Student: The target is a DUF7660 domain-containing protein from Pseudomonadota: MDLEQRLQQVNDEQSFLDFVQTLLDDRRQLQHRDSWQNHSIEDFLDGAQAWAEATGMGATQGLAQASPWRRFAVFLYCGKIYE

The starting antibody Fv, numbered sequentially along each chain, is: VH: EVQLVESGGGLVQPGGSLRLSCAASGFTVYRFLMNWVRQAPGKGLEWVGEIESKKKGSTTHYAESVKGRFTISRDDSKNSLYLQMNSLKTEDTAVYYCARVVMPRKELFDAMHTVDPWGQGTTVTVSS VL: DIVMTQTPLSLSVTPGQPASISCKSSQSLLNSDGRNLLNWVLQKPGQSPQRLIYEASNRFSGVPDRFSGSGSGTDFTLKISRVEAEDVGVYYCMQLYGFLTFGQGTKLEIK

Predicted structure:
């Protein structure tokens, strides 16, 4: 199951932890390295925070009523992809 | 709640200088593309210039009408944006707004390309 | 610079009636991912601009559903299905494809 499919499934603690493992595995795979926008811990955390500040933790992206676990998972995903 | 507040406007003679400030709360200014926009009395909105996020090199760009006279800067420790205006002309009379531009990457689910928030504005009057 | 042209520049509407505002750009605002980089804002009397529509057709949170945006490429429309007294002000289209530029504004008044 790919990373985005796993993200779609997050709604509780277990599915969140499953997503985090998938994100870690994605980072380890050579074929996925070009899809990562952020390559240091600092840039990863900065990217996630920029997304949070831009969208109100995803409220503007349909996440206002979502499980906190899903919002946290999207936050981490934005650490990979958000500039 | 995200917010921008401009200050530093006033009355100045042609050829004079003035520095406007824009204080942000609820978000971190250096993470975003920031803009100055002005509105002359009874007129529409006119772009003045921008400063890119720190991650993209803090590069500035200006409207031709102000290039060489106006300078945009940012103070990260004060979470504030500035507009230094030199060699002011009567045509520079306007209400000046700062605004945040959000240009997220296309890979995000529901990406939003927006200008939000806008400040309340500060008035600059250039007259002799 | 991308030139934005609004019509009409002034509009006087009876409460409860519809209103329509056109915005045309000198070049396509459609980016590579198929999104139109066009916003609509409202400036109420004595206030700063406030957000209405992003990406041509999407309402910001808190914007009443009587506001709708449409169009693509170079031709865009803002519609108000039933004008209310609180809708008075000046409406601007603006593009984010290049450096920000704005239409001339459309002043909406109640008659």
């Amino acid at each position: 199951m790919d990373l985005e499919q796993r993200l779609q499934q997050v709604n509780d603690e277990q599915s969140f932890l499953d997503f985090v493992q998938t994100l870690l595995d994605d980072r380890r795979q050579l074929q996925h390295r070009d899809s990562w926008q952020n390559h240091s811990i600092e840039d990863f955390l900065d990217g996630a925070q920029a997304w949070a500040e831009a969208t109100g933790m995803g409220a503007t992206q349909g996440l206002a009523q979502a499980s906190p676990w899903r919002r946290f998972a999207v936050f981490l995903y934005c650490g990979k992809i958000y500039e | 709640e995200v917010q921008l507040v401009e200050s530093g406007g006033g009355l100045v003679q042609p050829g004079g200088s003035l520095r406007l400030s824009c204080a942000a709360s609820g978000f971190t200014v250096y993470r975003f593309l920031m803009n100055w926009v002005r509105q002359a009395p009874g007129k529409g909105l006119e772009w003045v210039g921008e400063i890119e996020s720190k991650k993209k090199g803090s590069t500035t760009h200006y409207a031709e009408s102000v290039k060489g006279r106006f300078t945009i800067s940012r103070d990260d420790s004060k979470n504030s944006l500035y507009l230094q205006m030199n060699s002011l002309k009567t045509e520079d009379t306007a209400v000046y707004y700062c605004a945040r531009v959000v240009m997220p990457r296309k890979e995000l689910f529901d990406a939003m390309h927006t200008v939000d928030p806008w400040g309340q504005g500060t008035t600059v009057t250039v007259s002799s | 610079d991308i030139v934005m042209t609004q019509t009409p520049l002034s509009l006087s509407v009876t409460p409860g009636q519809p209103a329509s505002i056109s915005c045309k750009s000198s070049q396509s605002l459609l980016n590579s991912d198929g999104r139109n980089l066009l916003n609509w804002v409202l400036q109420k009397p004595g206030q700063s601009p406030q957000r209405l529509i992003y990406e041509a057709s999407n309402r910001f949170s808190g914007v009443p559903d009587r506001f709708s945006g449409s169009g693509s490429g170079t031709d865009f429309t803002l519609k108000i299905s039933r004008v209310e007294a609180e809708d008075v002000g000046v409406y601007y289209c603006m593009q984010l494809y290049g450096f920000l530029t704005f239409g001339q504004g459309t002043k909406l008044e109640i008659k």

Tutor: All structures and binding outcomes here are computed predictions, untested by experiment.

Student: VH Pro104, in CDR-H3, rests against target Tyr82. Would you keep the Pro104Phe variant or drop it?

Tutor: Keep it; predicted binding improves, making this the current lead. Phenylalanine reaches target Trp51 as well as Tyr82, so its larger ring probably fills space between these aromatic residues.

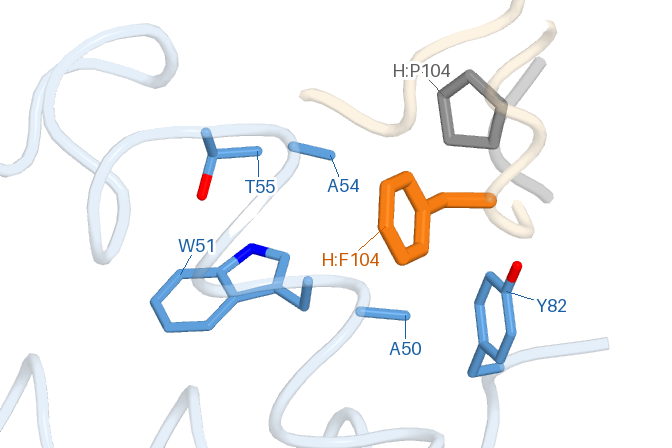
VH Pro104Phe, with the old side chain gray, the new one orange, and target residues including Trp51 and Tyr82 blue. Throughout, dashed lines are the polar contacts of just the one model drawn; some don't hold up in repeat predictions, and the text doesn't count them.

Student: VH Tyr30 hydrogen-bonds to target Asp46, and VH Glu107 lies against target Tyr77. Tighter or looser binding after Tyr30Glu and Glu107His?

Tutor: Looser, in the prediction. VH Glu30 has no stable contact, and VH His107 only grazes target Tyr77 and Ile81. Trading a hydrogen bond for a like charge near target Asp46 may contribute.

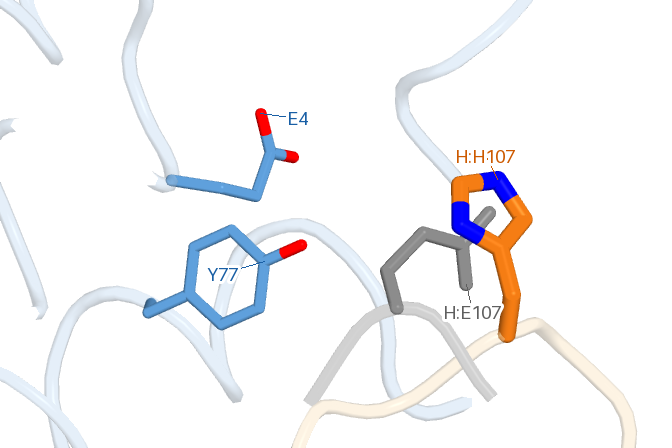
VH Glu107His beside target Glu4 and Tyr77.

Student: VH Gly26 and Arg100 both brush target Glu53, the arginine also Ala54. How does Gly26Asp with Arg100His stack up against the current lead?

Tutor: Far behind on predicted binding, with no reliable placement on the target. Adding negative charge and removing positive charge near target Glu53 could both be unfavorable.

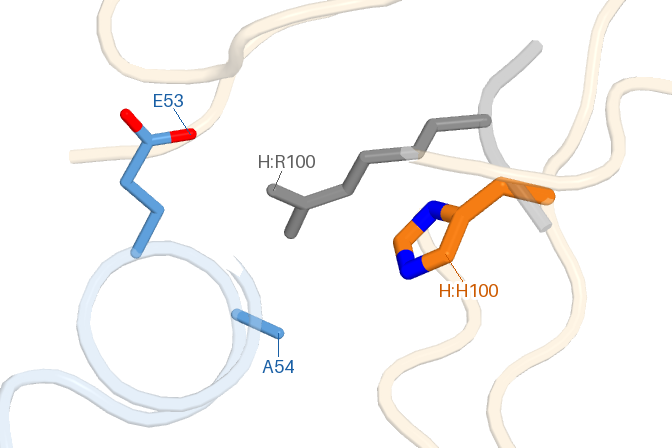
VH Arg100His with target Glu53 and Ala54.

Student: VH Ser53, in CDR-H2, has no stable contact, while VH Glu107 meets target Tyr77. Keep or drop Ser53Lys with Glu107Gly?

Tutor: Keep it; modelled binding improves, and both join the current lead. VH Lys53 hydrogen-bonds to target Glu83's backbone, VH Gly107 skims target Ile81 and Tyr82, and VH Lys55 gains a salt bridge to target Asp46. A more positive binder plausibly suits this acidic surface, though neither substitution is isolated.

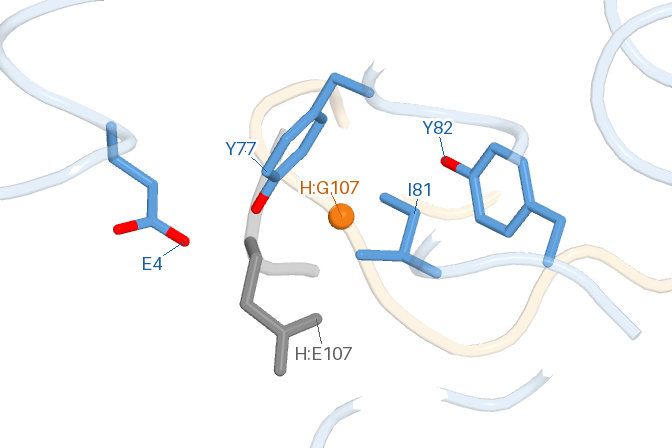
VH Glu107Gly near target Tyr77, Ile81 and Tyr82.

Student: VH Phe104 now nestles against target Ala50, Trp51, Ala54 and Tyr82, and VH Lys106 grazes target Ile81. Tighter or looser after Phe104Pro and Lys106Pro?

Tutor: Much looser, as modelled. VH Pro106 still grazes target Ile81, but VH Pro104 keeps only a faint touch on target Tyr82. Losing the ring's packing is the likely cost.

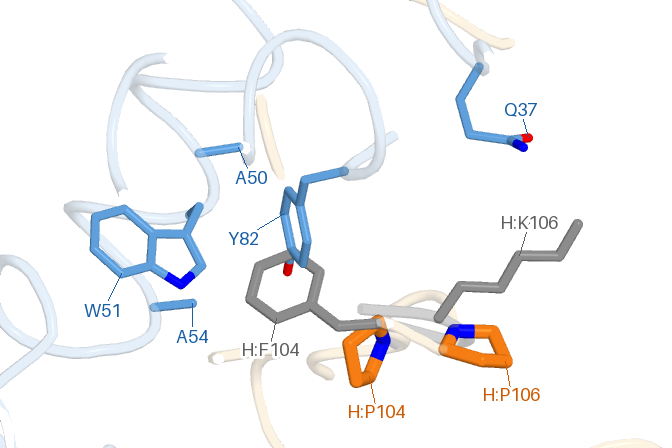
VH Phe104Pro and Lys106Pro with target Gln37, Trp51 and Tyr82.

Student: VH Leu108 leans on target Glu4, Leu7 and Gln8. How does Leu108Gly compare, paired with VH Lys106Ser at that light contact with target Ile81?

Tutor: It is predicted to fall behind the current lead. VH Ser106 keeps the light contact, but VH Gly108 holds nothing steadily, suggesting that leucine's greasy bulk is useful.

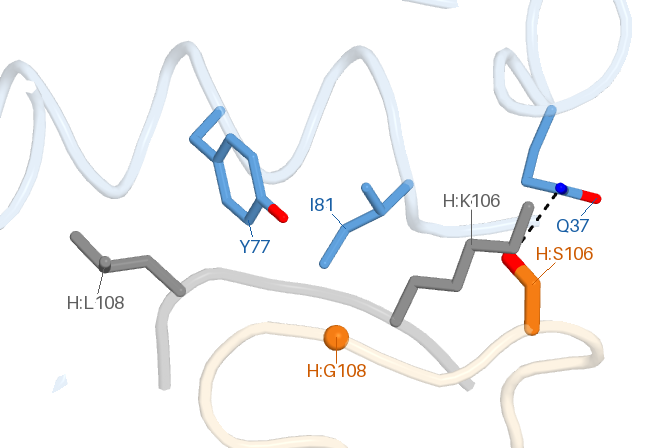
VH Leu108Gly and Lys106Ser near target Gln37, Tyr77 and Ile81, with the old binder superimposed on the new pose.

Student: VH Asp110 hardly reaches target Gln61, and VL Arg35, in CDR-L1, has no lasting contact. Would you keep VH Asp110Gly with VL Arg35Tyr?

Tutor: Yes; computed binding improves, so the current lead takes both. VH Gly110 only brushes target Tyr82, and VL Tyr35 has no lasting contact either. The contacts don't explain this gain.

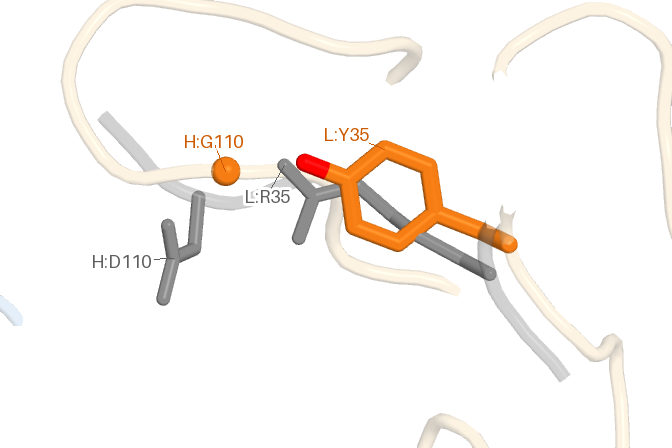
VH Asp110Gly and VL Arg35Tyr, with no target residue close enough to draw.

Student: VH Arg31, in CDR-H1, forms salt bridges with target Asp46 and Glu53, hydrogen-bonds to Gln49 and lies against Ala50. Tighter or looser after Arg31Tyr?

Tutor: Far looser, by prediction. Tyrosine covers the same residues but loses the salt bridges and hydrogen bond. As the only substitution, it suggests that this helix needs charge pairing as well as packing.

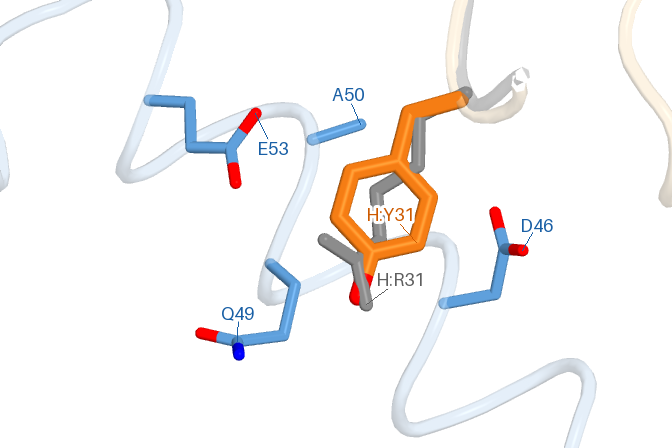
VH Arg31Tyr against target Asp46, Gln49, Ala50 and Glu53.

Student: VH Lys56 forms a salt bridge with target Glu83, and VH Phe104 occupies the patch around target Trp51. Where do Lys56Tyr and Phe104Tyr leave us?

Tutor: Far behind the current lead in modelled binding. VH Tyr56 touches target Glu83 without pairing charges, while VH Tyr104 meets target Ile81 and Tyr82 but leaves Ala50, Trp51 and Ala54. Its hydroxyl may fit that nonpolar patch poorly.

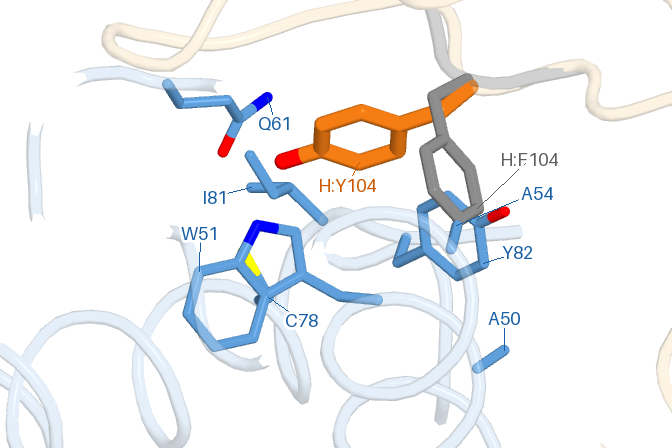
VH Phe104Tyr among target Ala50, Trp51, Ala54, Ile81 and Tyr82.

Student: VH Arg105 lies against target Tyr82 and hydrogen-bonds to it through its own backbone. Keep or drop Arg105Pro?

Tutor: Drop it; predicted binding suffers. Proline contacts target Ile81 and Tyr82, but the hydrogen bond disappears, perhaps because proline lacks an amide hydrogen and constrains the loop.

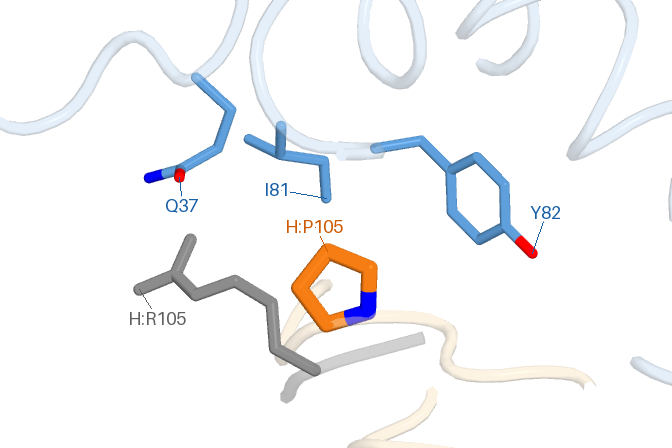
VH Arg105Pro beside target Gln37, Ile81 and Tyr82.

Student: VH Phe104 and Arg105 both engage target Tyr82. Tighter or looser with Phe104Val and Arg105Lys?

Tutor: Much looser is the prediction. VH Val104 retains only target Tyr82, and VH Lys105 merely skims target Gln37. Valine seems too short to reach across to target Trp51.

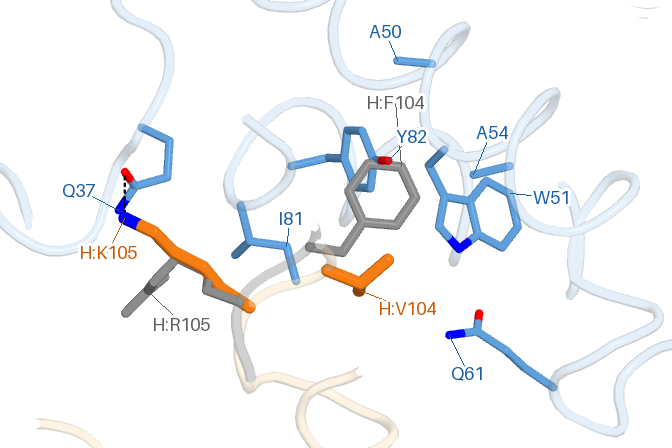
VH Phe104Val and Arg105Lys with target Gln37, Trp51 and Tyr82.

Student: VH Lys53 bonds to target Glu83's backbone, and VH Arg100 brushes target Glu53 and Ala54. How does Lys53Asn with Arg100Phe stack up?

Tutor: Far behind the current lead, as computed. VH Asn53 loses the hydrogen bond, VH Phe100 just grazes target Ala54, and the binder shifts position. Removing two positive charges may be responsible.

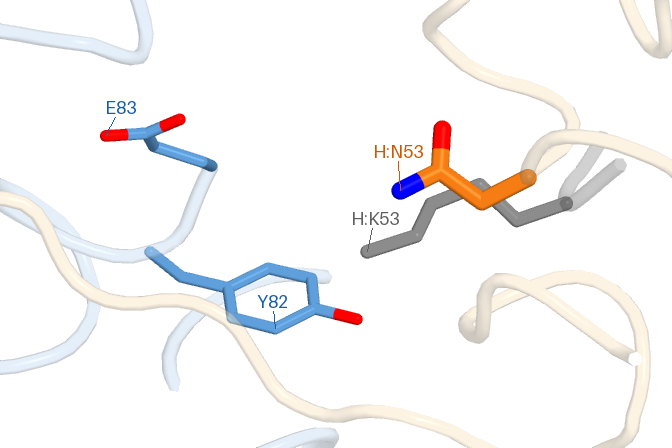
VH Lys53Asn near target Tyr82 and Glu83.

Student: VH Phe27 rests on target Glu53, and VH Arg31 bridges target Asp46 and Glu53. Would you keep Phe27Met with Arg31Lys?

Tutor: Drop it; expected binding suffers badly. VH Met27 scarcely meets target Glu53. VH Lys31 keeps the bonds to target Gln49 and Glu53 but loses the Asp46 salt bridge. Arginine's broad charged tip probably spans both acids better, though either substitution could hurt.

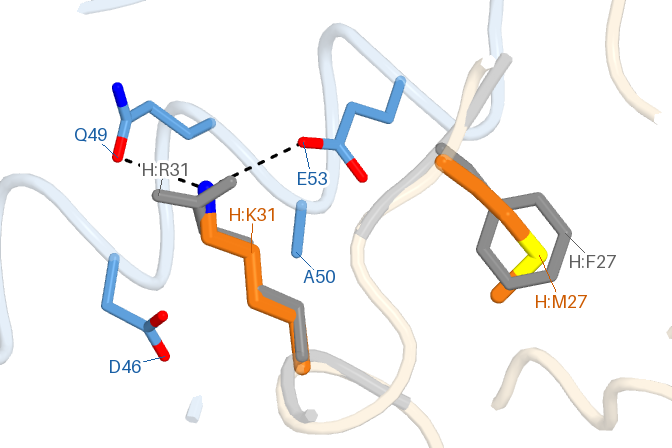
VH Arg31Lys and Phe27Met with target Asp46, Gln49 and Glu53.

Student: VH Phe109 sits against target Gln61 and Leu63. Tighter or looser after Phe109Ser, plus VH Arg31Trp at the bridge between those acids?

Tutor: Far looser in the prediction, and no trustworthy complex emerges. Tryptophan cannot form salt bridges and serine offers little nonpolar surface, so both may contribute.

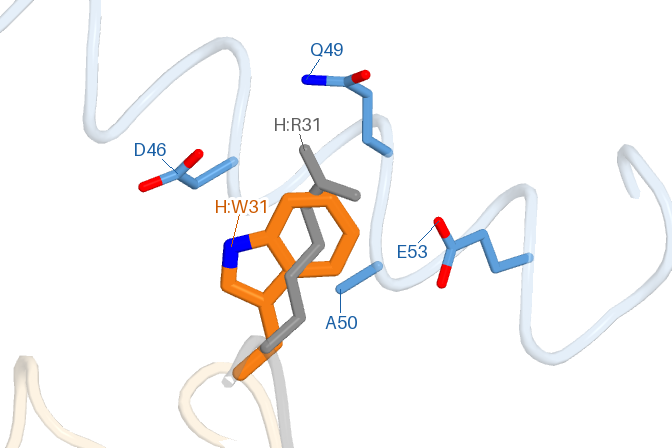
VH Arg31Trp with target Asp46, Gln49, Ala50 and Glu53.

Student: VH Arg31Asn and Lys56Tyr replace salt-bridge partners of target Asp46, Glu53 and Glu83. How does that variant compare?

Tutor: Its predicted binding trails the current lead by far, with no dependable pose to inspect. Neutral side chains presumably serve these acids poorly.

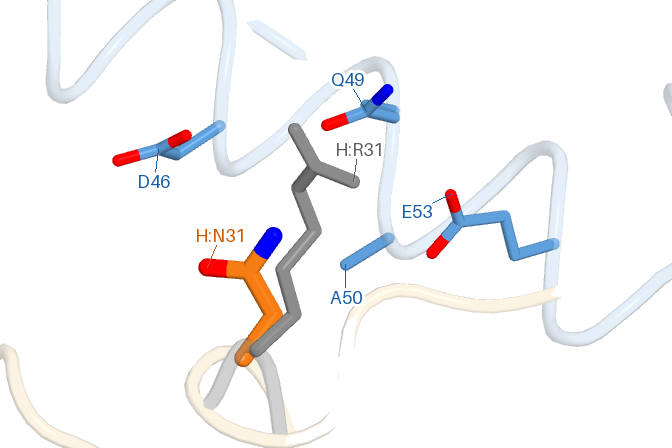
VH Arg31Asn with target Asp46, Gln49, Ala50 and Glu53.

Student: VH Phe32 covers target Ala50, Glu53 and Ala54. VH Lys55 hydrogen-bonds to target Asn38 and Asp43's backbone, pairs with Asp46 and touches Glu83. Keep or drop Phe32Met with Lys55Thr?

Tutor: Drop it; modelled binding falls sharply. VH Met32 retains only target Ala50, and VH Thr55 simply rests against target Asp46. Threonine likely lacks the reach and charge for that network, and the lost ring may add to the cost.

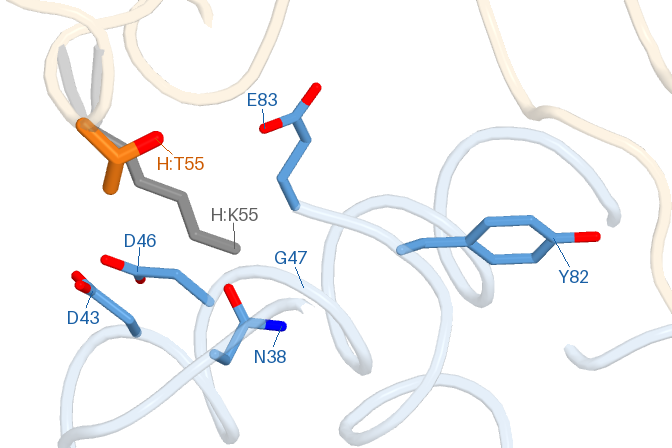
VH Lys55Thr among target Asn38, Asp43, Asp46 and Glu83.

Student: VH Phe27 contacts target Glu53, and VH Phe104 the target's Trp51 patch. Tighter or looser after Phe27Asn and Phe104Met?

Tutor: Much looser, as computed. VH Met104 keeps the ring's partners, but VH Asn27 hardly reaches target Glu53, and VH Arg105 loses its hold on target Tyr82. Aromatic shape may matter at either position.

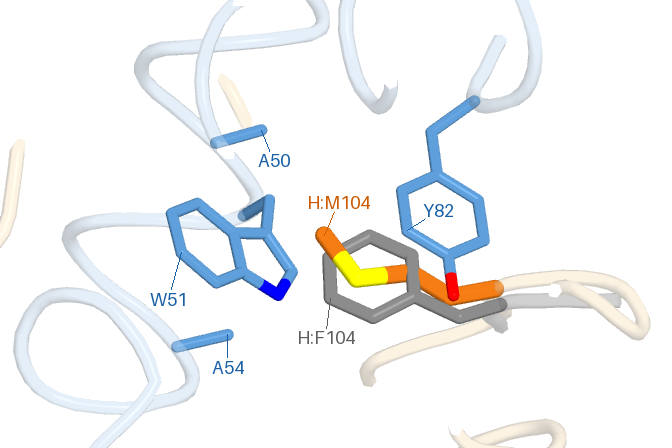
VH Phe104Met against target Ala50, Trp51, Ala54 and Tyr82.

Student: How does VH Lys55His, in the network around target Asp46, stack up when paired with VH Phe104Arg at target Trp51?

Tutor: Far behind the current lead on predicted binding. VH His55 only skims target Asp43, Asp46 and Glu83, and VH Arg104 grazes target Tyr82. Mostly neutral histidine probably suits the acids poorly, as charged arginine does the nonpolar patch.

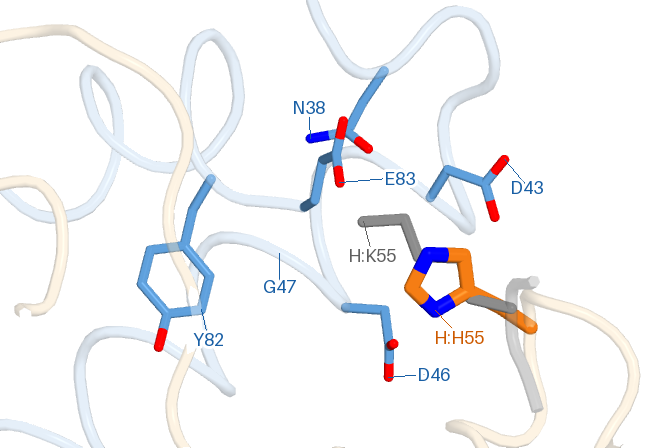
VH Lys55His among target Asn38, Asp43, Asp46 and Glu83.

Student: Which variant ranks best overall?

Tutor: The one with VH Ser53Lys, Pro104Phe, Glu107Gly and Asp110Gly plus VL Arg35Tyr, predicted to bind far better than the start: VH: EVQLVESGGGLVQPGGSLRLSCAASGFTVYRFLMNWVRQAPGKGLEWVGEIEKKKKGSTTHYAESVKGRFTISRDDSKNSLYLQMNSLKTEDTAVYYCARVVMFRKGLFGAMHTVDPWGQGTTVTVSS VL: DIVMTQTPLSLSVTPGQPASISCKSSQSLLNSDGYNLLNWVLQKPGQSPQRLIYEASNRFSGVPDRFSGSGSGTDFTLKISRVEAEDVGVYYCMQLYGFLTFGQGTKLEIK

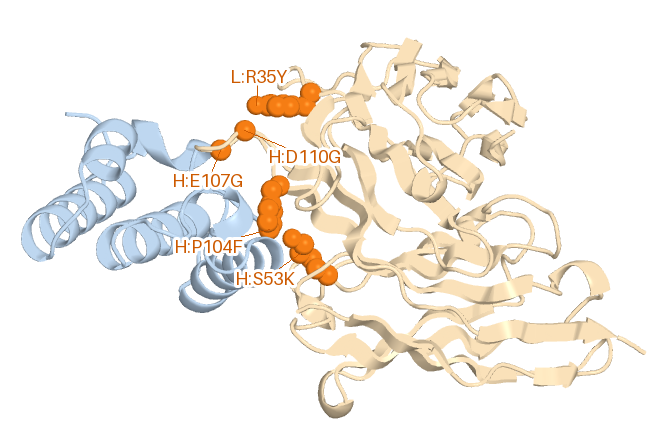
The final complex, with the target pale blue, the binder pale orange, and side chains that differ from the start as orange spheres.

Student: So what does this target want from a binder?

Tutor: The predictions favor long, positive side chains facing its acids: VH Arg31 across target Asp46 and Glu53, VH Lys55 at target Asp46, and VH Lys53 and Lys56 at target Glu83. They also favor phenylalanine at VH 104, against target Ala50, Trp51, Ala54 and Tyr82, with further packing from VH Phe27, Phe32 and Leu108 and a backbone hydrogen bond from VH Arg105.

The evidence is cleanest at VH 31, 104 and 105, each changed alone; the rest comes from paired substitutions. The predictions argue against neutralizing those positive residues, replacing VH Arg31 or Phe104 even with close relatives, stripping VH Leu108 to glycine, or putting proline at VH 105.